# Fitting a minibinder to the helical face of a KH domain

How can a small protein cover exposed hydrophobic side chains while accommodating the charges beside them? That was the problem posed by this site on a K Homology domain-containing protein from unclassified Methanosarcinales.

Target sequence: MLRVADVINAIGRGFSPENAFLLLDDESLLFDVISIAHLTPKTLKRIKGRVIGRNGRTRRVIEDVTGVKISVYGKSIGIIGYPHQAIAAHDAIEMLINGSPHSAVYSFLEKKQRAEERFFFADDKRR

Starting binder, 64 residues: MTKEELKEKLRLVWKNGKLPPELEKFLKENGVSVEEIEKFVAFVKANNSELVEFLKEKEKEEKQ

A model of the two together, with the target as the first chain:
């Protein structure tokens, strides 16, 4: 019952249905939302651009390191993942919101990289 | 409604861009707020190119 609301919220915040349905299938997954509705329209646009990054690079790095799914849509940033990974992704995104350089965020994520249990890394790829 | 039935209905909403009134009622009865439903509908409509196709059935039969 409670998970139905999470699924609807996830889709409404830009997640694909398949990603949102993970919340129904695995009750260990967390759906976390970082609201950026308090930011001015100018700042909101800039923050969304920072979280996504050029060609989606920043979002991809966060997802690859933490194993979460991230959606940037509207006035929020959504995260689906297991609690420890979702906390790491949340912290990284908060750093971006607060103006931290991308290099500092990547260094933070490197320290968190020991959470590599995510199946998203089936093919050993980049670093 | 079972989890699988819910998933199937939501997939159709996502593809069709419309939230049937019966499904909307079900969501409200299961704790989804009006605000949450509105965000869901807005996203689905914005992301659904097939809704545009309903009005172009002359060309539509060739589909995309």

The target's mostly helical site offered nonpolar surface at Val4, Ile8, Ile11, Phe21 and Leu24, accessible backbone at Gly12, and an aromatic ring at Tyr73. Its charges came from Arg13, Glu18 and Asp25.

Each candidate was made by mutating the incumbent, the best binder up to that point. All structures and changes in binding came from computational prediction, not from experiment.

## 1. L27V

Leu27, in the binder's second helix, rested against target Ile8. Shortening it to valine was predicted to destabilize the complex. No reliable binding pose emerged; valine may have lacked the reach, or suited the helix less well.

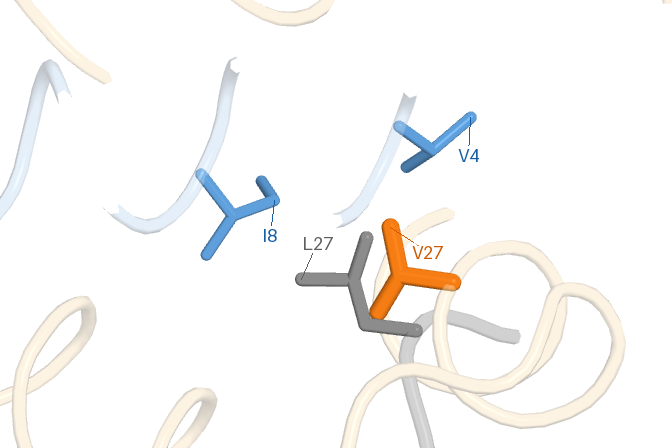
L27V beside target Val4 and Ile8, with the old side chain gray, the new one orange and target residues blue. Here and below, any dashes link polar atoms that lie close in one sampled model; the discussion ignores those that don't recur across predictions.

## 2. A42V

Binder Ala42, in helix 3, had no lasting contact with the target. Valine left predicted binding about the same and was not kept. It found no partner either, and binder Leu6 lost its contact with target Val4.

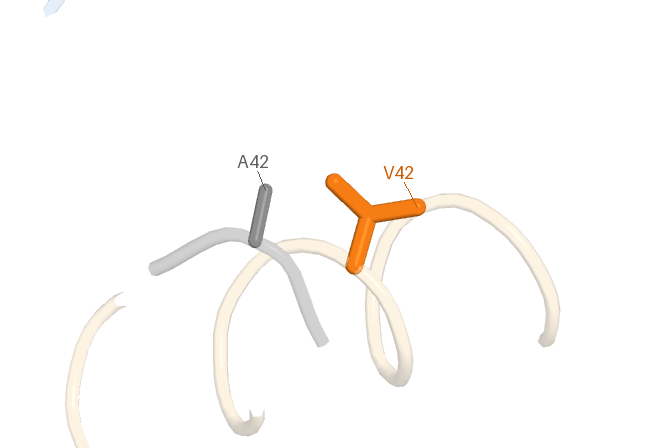
A42V, with no target residue near enough to draw.

## 3. K7I

Lys7, in binder helix 1, lay against target Phe21 and Leu24 and formed a salt bridge with target Asp25. Isoleucine was computed to be strongly unfavorable, and the binder could not be placed with confidence. Lysine probably did two jobs, packing with its methylene chain and pairing with its charged tip. Isoleucine could offer only packing.

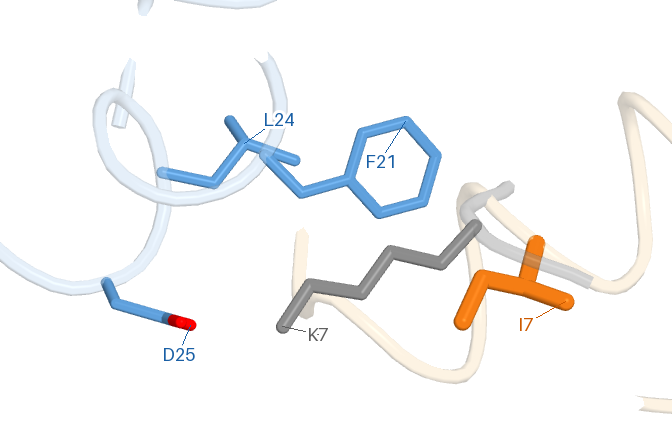
K7I with target Phe21, Leu24 and Asp25.

## 4. R11E and L27I

Binder Arg11 paired with target Glu18 and touched target Phe21, while binder Leu27 met target Ile8. Together the mutations were predicted to be roughly neutral, so the incumbent stayed.

Both new residues kept the nonpolar contacts, but the Glu18 salt bridge disappeared. Among other shifts, binder Glu36 traded its hydrogen bond to target Asn9 for a salt bridge with target Arg13, which may have compensated.

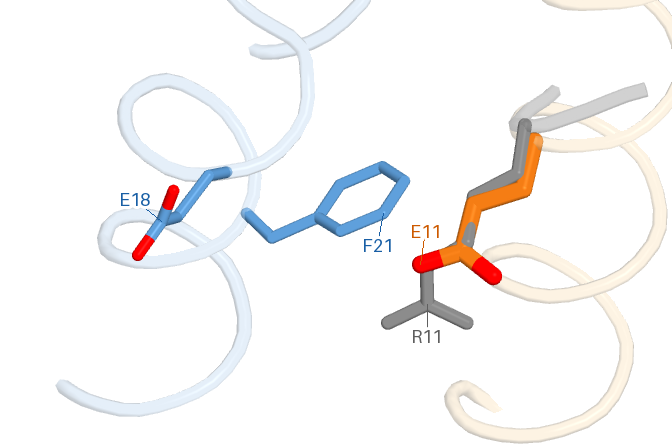
R11E with target Glu18 and Phe21.

## 5. L27Q

Glutamine replaced binder Leu27, the neighbor of target Ile8. This was expected to hurt badly, and no dependable pose was found. Given that isoleucine had been tolerated and valine had not, the position seemed to need both nonpolar character and sufficient size.

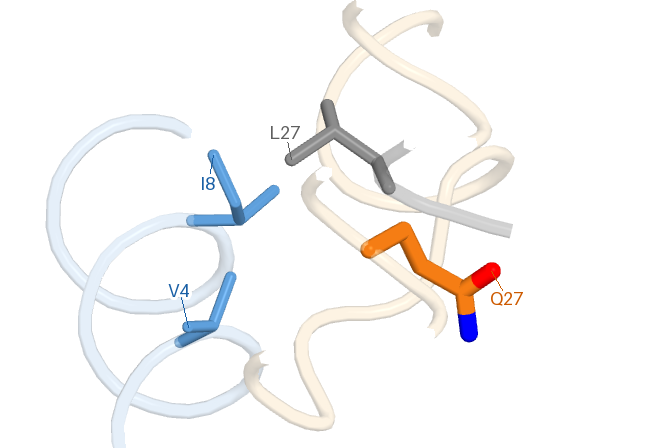
L27Q laid onto the earlier design's pose, with target Val4 and Ile8.

## 6. K7Y and F43L

Binder Lys7 engaged target Phe21, Leu24 and Asp25; binder Phe43, in helix 3, covered target Ile11, Gly12, Gly14 and Tyr73. The pair was predicted to destabilize the complex greatly, leaving its geometry uncertain. Losing lysine's charge was a plausible cause, as with K7I, but the two effects could not be separated.

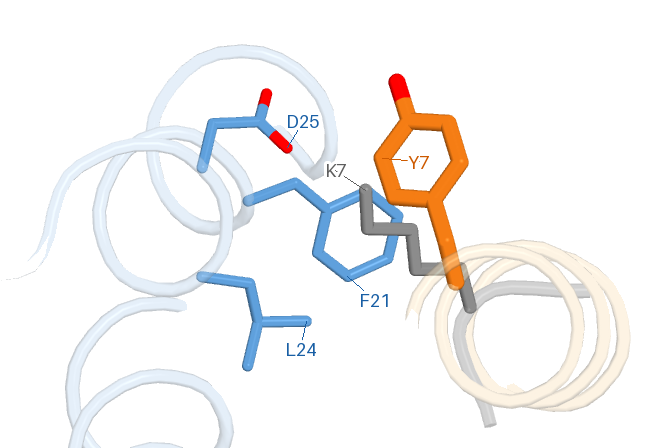
K7Y with target Phe21, Leu24 and Asp25.

## 7. L10W

From binder helix 1, Leu10 touched target Ile8 and Phe21. Tryptophan was computed to be highly unfavorable. There was no trustworthy pose to inspect, but the indole ring was probably too large for the space leucine had filled.

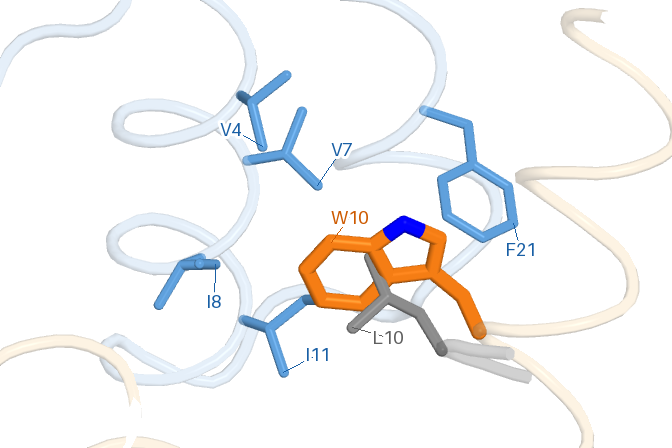
L10W with target Val4, Val7, Ile8, Ile11 and Phe21.

## 8. V34Q and F43A

Both mutations fell in binder helix 3, where Val34 had no steady partner and Phe43 lay over target Ile11, Gly12, Gly14 and Tyr73. The candidate was predicted to stabilize the complex and became the incumbent.

Ala43 retained only target Gly12 and Tyr73, and Gln34 stayed out of the interface. A methyl group may have fitted more easily against the target's backbone, or glutamine may have suited the helix better than valine. Neither was tested alone.

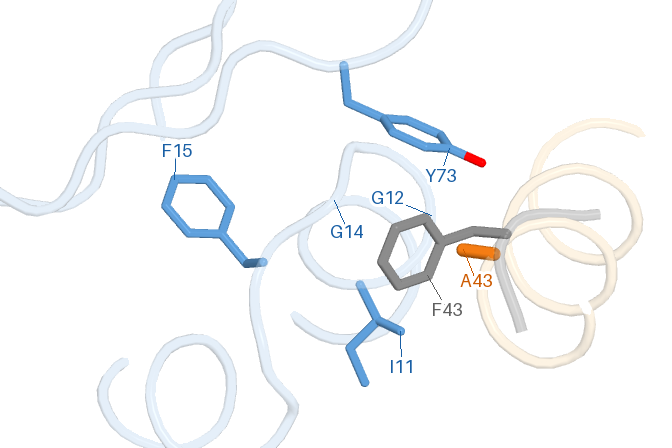
F43A with target Ile11, Gly12, Gly14, Phe15 and Tyr73.

## 9. A43N

The binder's new Ala43, touching target Gly12 and Tyr73, was changed to asparagine. This mutation was expected to hurt. Asn43 kept only the Gly12 contact; elsewhere, binder Asn30 left target Val4 and binder Phe54 reached target Ile52. An amide with no hydrogen-bond partner was perhaps costly to bury here.

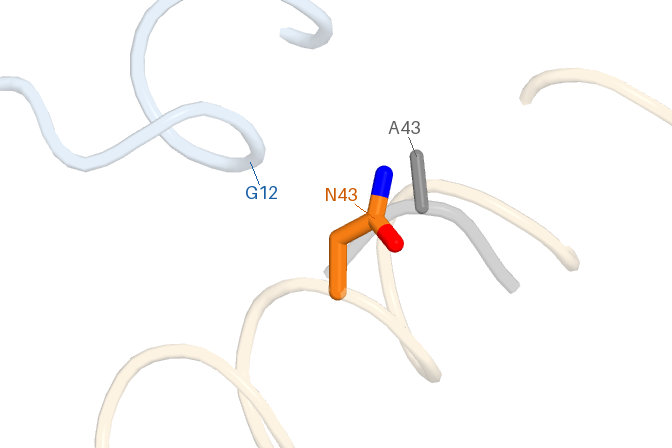
A43N near target Gly12, with the old binder laid onto the new pose.

## 10. L6F and A46H

Binder Leu6, in helix 1, contacted target Val4, while binder Ala46, in helix 3, only grazed target Tyr73. The combination was computed to be favorable, and both mutations were carried forward.

Phe6 spanned target Val4 and Leu24, and His46 settled against target Tyr73. Each ring plausibly covered more surface, although the credit could not be divided.

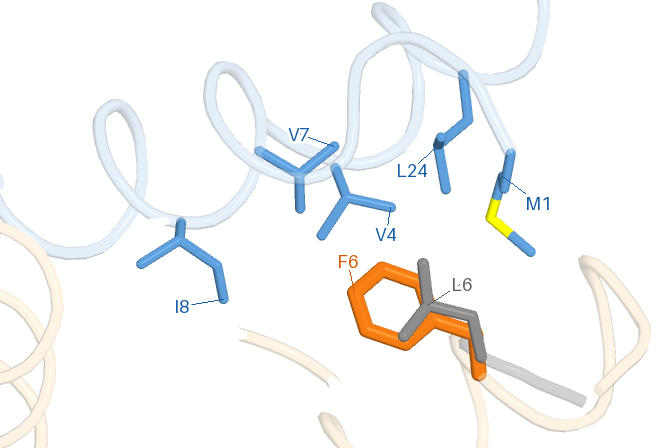
L6F with target Met1, Val4, Val7, Ile8 and Leu24.

## 11. K39Q

Lys39, in binder helix 3, held its positive charge close to target Arg13. Glutamine was predicted to stabilize the complex and joined the incumbent. It nestled against target Gly12 and hydrogen-bonded to that residue's backbone. Relief of charge repulsion was a likely reason for the gain, possibly aided by the new bond.

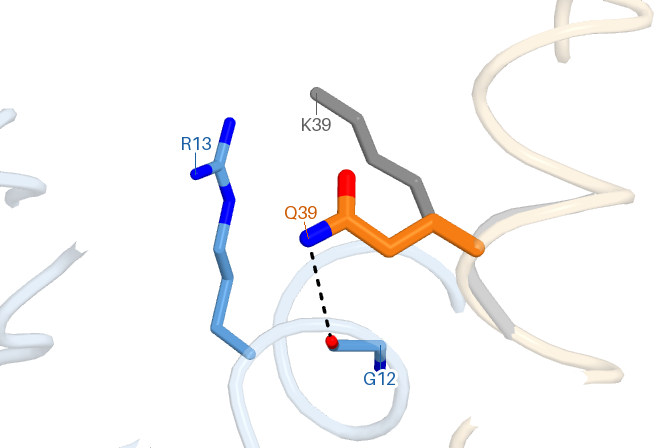
K39Q with target Gly12 and Arg13.

## 12. L27V and N30Q

In binder helix 2, Leu27 met target Ile8 and Asn30 met target Val4. Changing both was expected to hurt severely. Yet Val27 touched both of these target residues and Gln30 still reached Val4, so the contacts did not explain the loss.

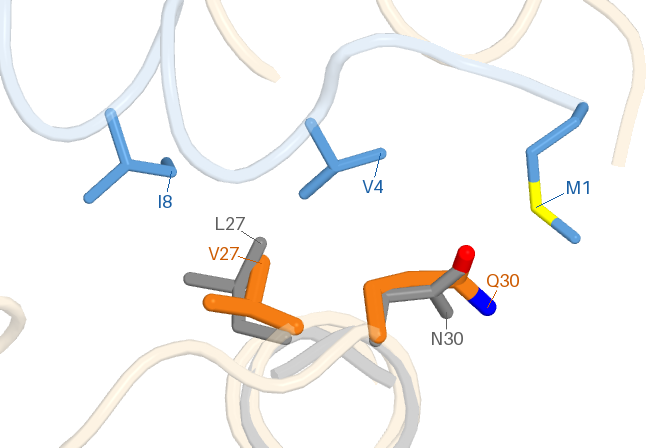
L27V and N30Q with target Met1, Val4 and Ile8.

## 13. L27V and F40M

Binder Leu27 shared target Ile8 with Phe40 of helix 3, which also covered target Ile11. This pair was computed to be unfavorable. Met40 kept both partners, Val27 added target Val4, and binder Leu10 and Trp14 gained target Ile11 and Ser16, respectively. Valine had already carried a predicted cost alone, so methionine's share was unclear.

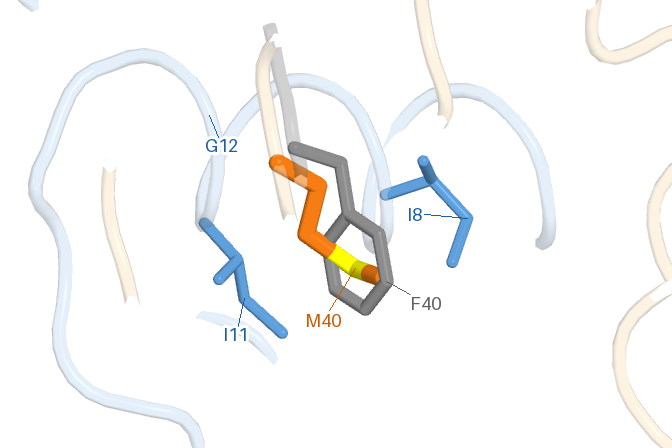
F40M with target Ile8, Ile11 and Gly12.

## 14. L19I

Leu19 sat in a binder loop without a persistent target contact. Its isomer isoleucine was predicted to destabilize the complex. Ile19 had no partner either, so any cause was presumably indirect, perhaps a change in the loop's shape.

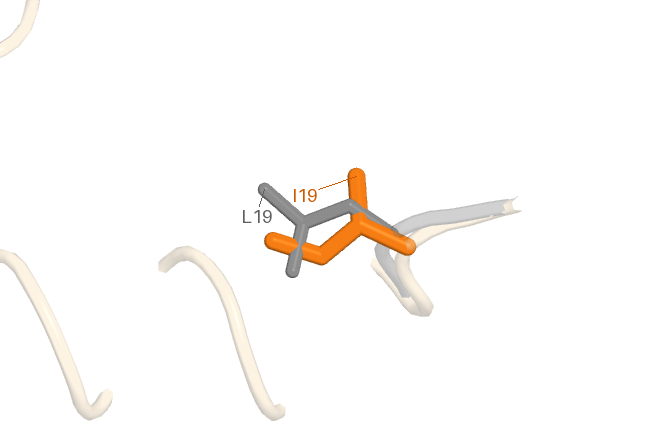
L19I, with no target residue within drawing range.

## 15. N30Q and F40M

Binder Asn30 bordered target Val4, and binder Phe40 lay on target Ile8 and Ile11. The double mutation was expected to hurt. Those contacts survived and others formed, including a salt bridge from binder Glu50 to target Lys48, but binder Val32 lost target Val4. Flexible methionine may have fitted less snugly than the ring, though glutamine could also have been responsible.

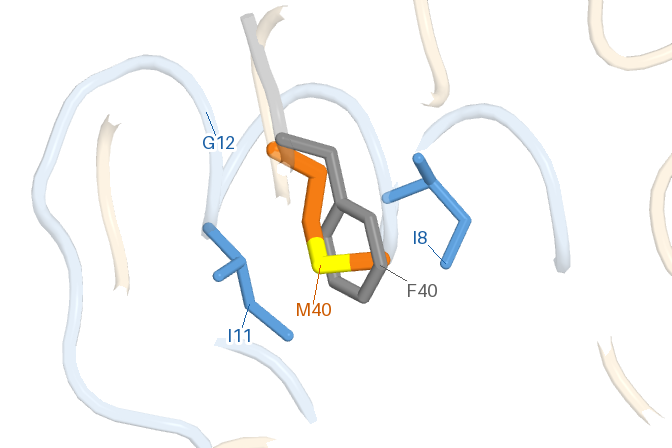
F40M alongside target Ile8, Ile11 and Gly12.

## 16. N30Y and F40A

Here binder Asn30, beside target Val4, grew to tyrosine, while binder Phe40, over target Ile8 and Ile11, shrank to alanine. The result was computed to be very unfavorable.

Tyr30 kept target Val4, but Ala40 reached only target Ile11. New contacts elsewhere, such as a hydrogen bond from binder Asn47 to the backbone of target Gly14, apparently did not compensate. A gap over target Ile8 was a plausible but unproven cause.

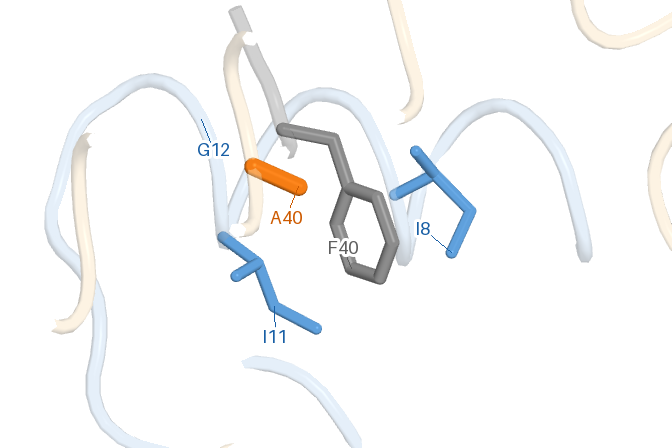
F40A with target Ile8, Ile11 and Gly12.

## 17. Q39E and H46A

Binder Gln39 hydrogen-bonded to target Gly12, and binder His46 leaned on target Tyr73. Predicted binding was essentially unchanged, and the incumbent was retained.

Glu39 and Ala46 only brushed those partners. Either the lost interactions mattered little, or a negative charge in the vicinity of target Arg13 offset them. Both readings fitted the idea that removing lysine's charge had been useful.

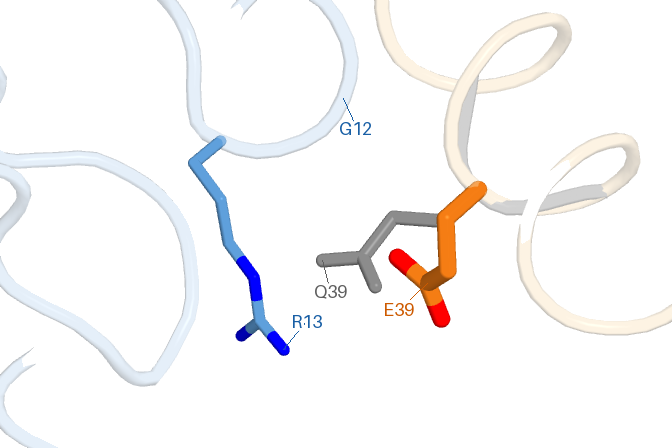
Q39E with target Gly12 and Arg13.

## 18. R11L and F40E

Binder Arg11 engaged target Glu18 and Phe21, and binder Phe40 covered target Ile8 and Ile11. Replacing both was predicted to destabilize the complex sharply, and no credible pose remained. Burying a carboxylate against two isoleucines seemed the likelier problem, since candidate 4 had tolerated the loss of Arg11.

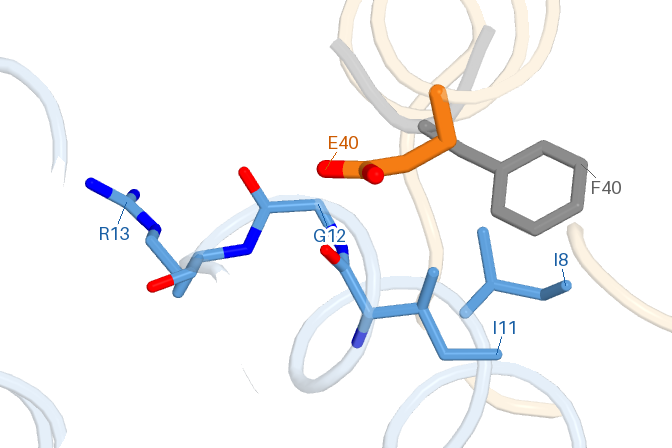
F40E laid onto the earlier design's pose, with target Ile8, Ile11, Gly12 and Arg13.

## The final design and what the target favored

Candidate 11 was the best overall. It carried L6F, V34Q, K39Q, F43A and A46H, and was predicted to form a far more stable complex than the starting binder, with a confidently modelled interface.

Final binder: MTKEEFKEKLRLVWKNGKLPPELEKFLKENGVSQEEIEQFVAAVKHNNSELVEFLKEKEKEEKQ

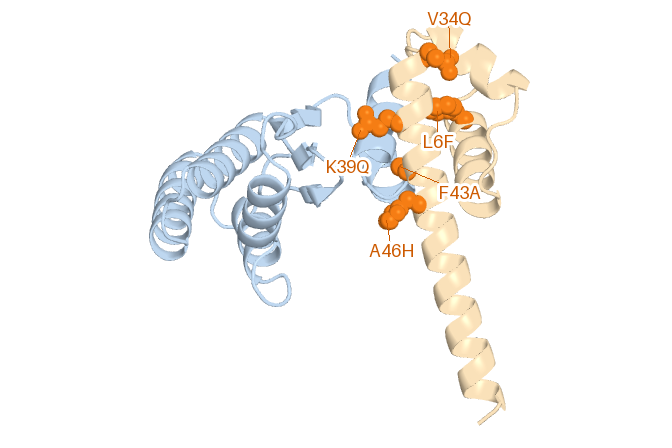
The final complex, with the target pale blue, the binder pale orange and side chains that differ from the start as orange spheres.

The predictions favored a closely fitted hydrophobic center, with binder Leu10, Leu27, Val32 and Phe40 around target Ile8. Binder Phe6 extended it over target Val4, Val7 and Leu24, and binder Trp14 covered target Ile11 and Pro17.

Around that center, they favored lysine at binder position 7, able both to pack and to pair with target Asp25. The salt bridge from binder Arg11 appeared more dispensable. Along binder helix 3, the preferred designs had glutamine or glutamate at 39 and a small alanine at 43, while histidine at 46 seemed optional.

The predictions argued against a positive charge near target Arg13 and, in the binder, against tryptophan at 10, isoleucine at 19, valine or glutamine at 27, and asparagine at 43. Every candidate that replaced Asn30 or Phe40 was also computed to be unfavorable, although each carried a second mutation.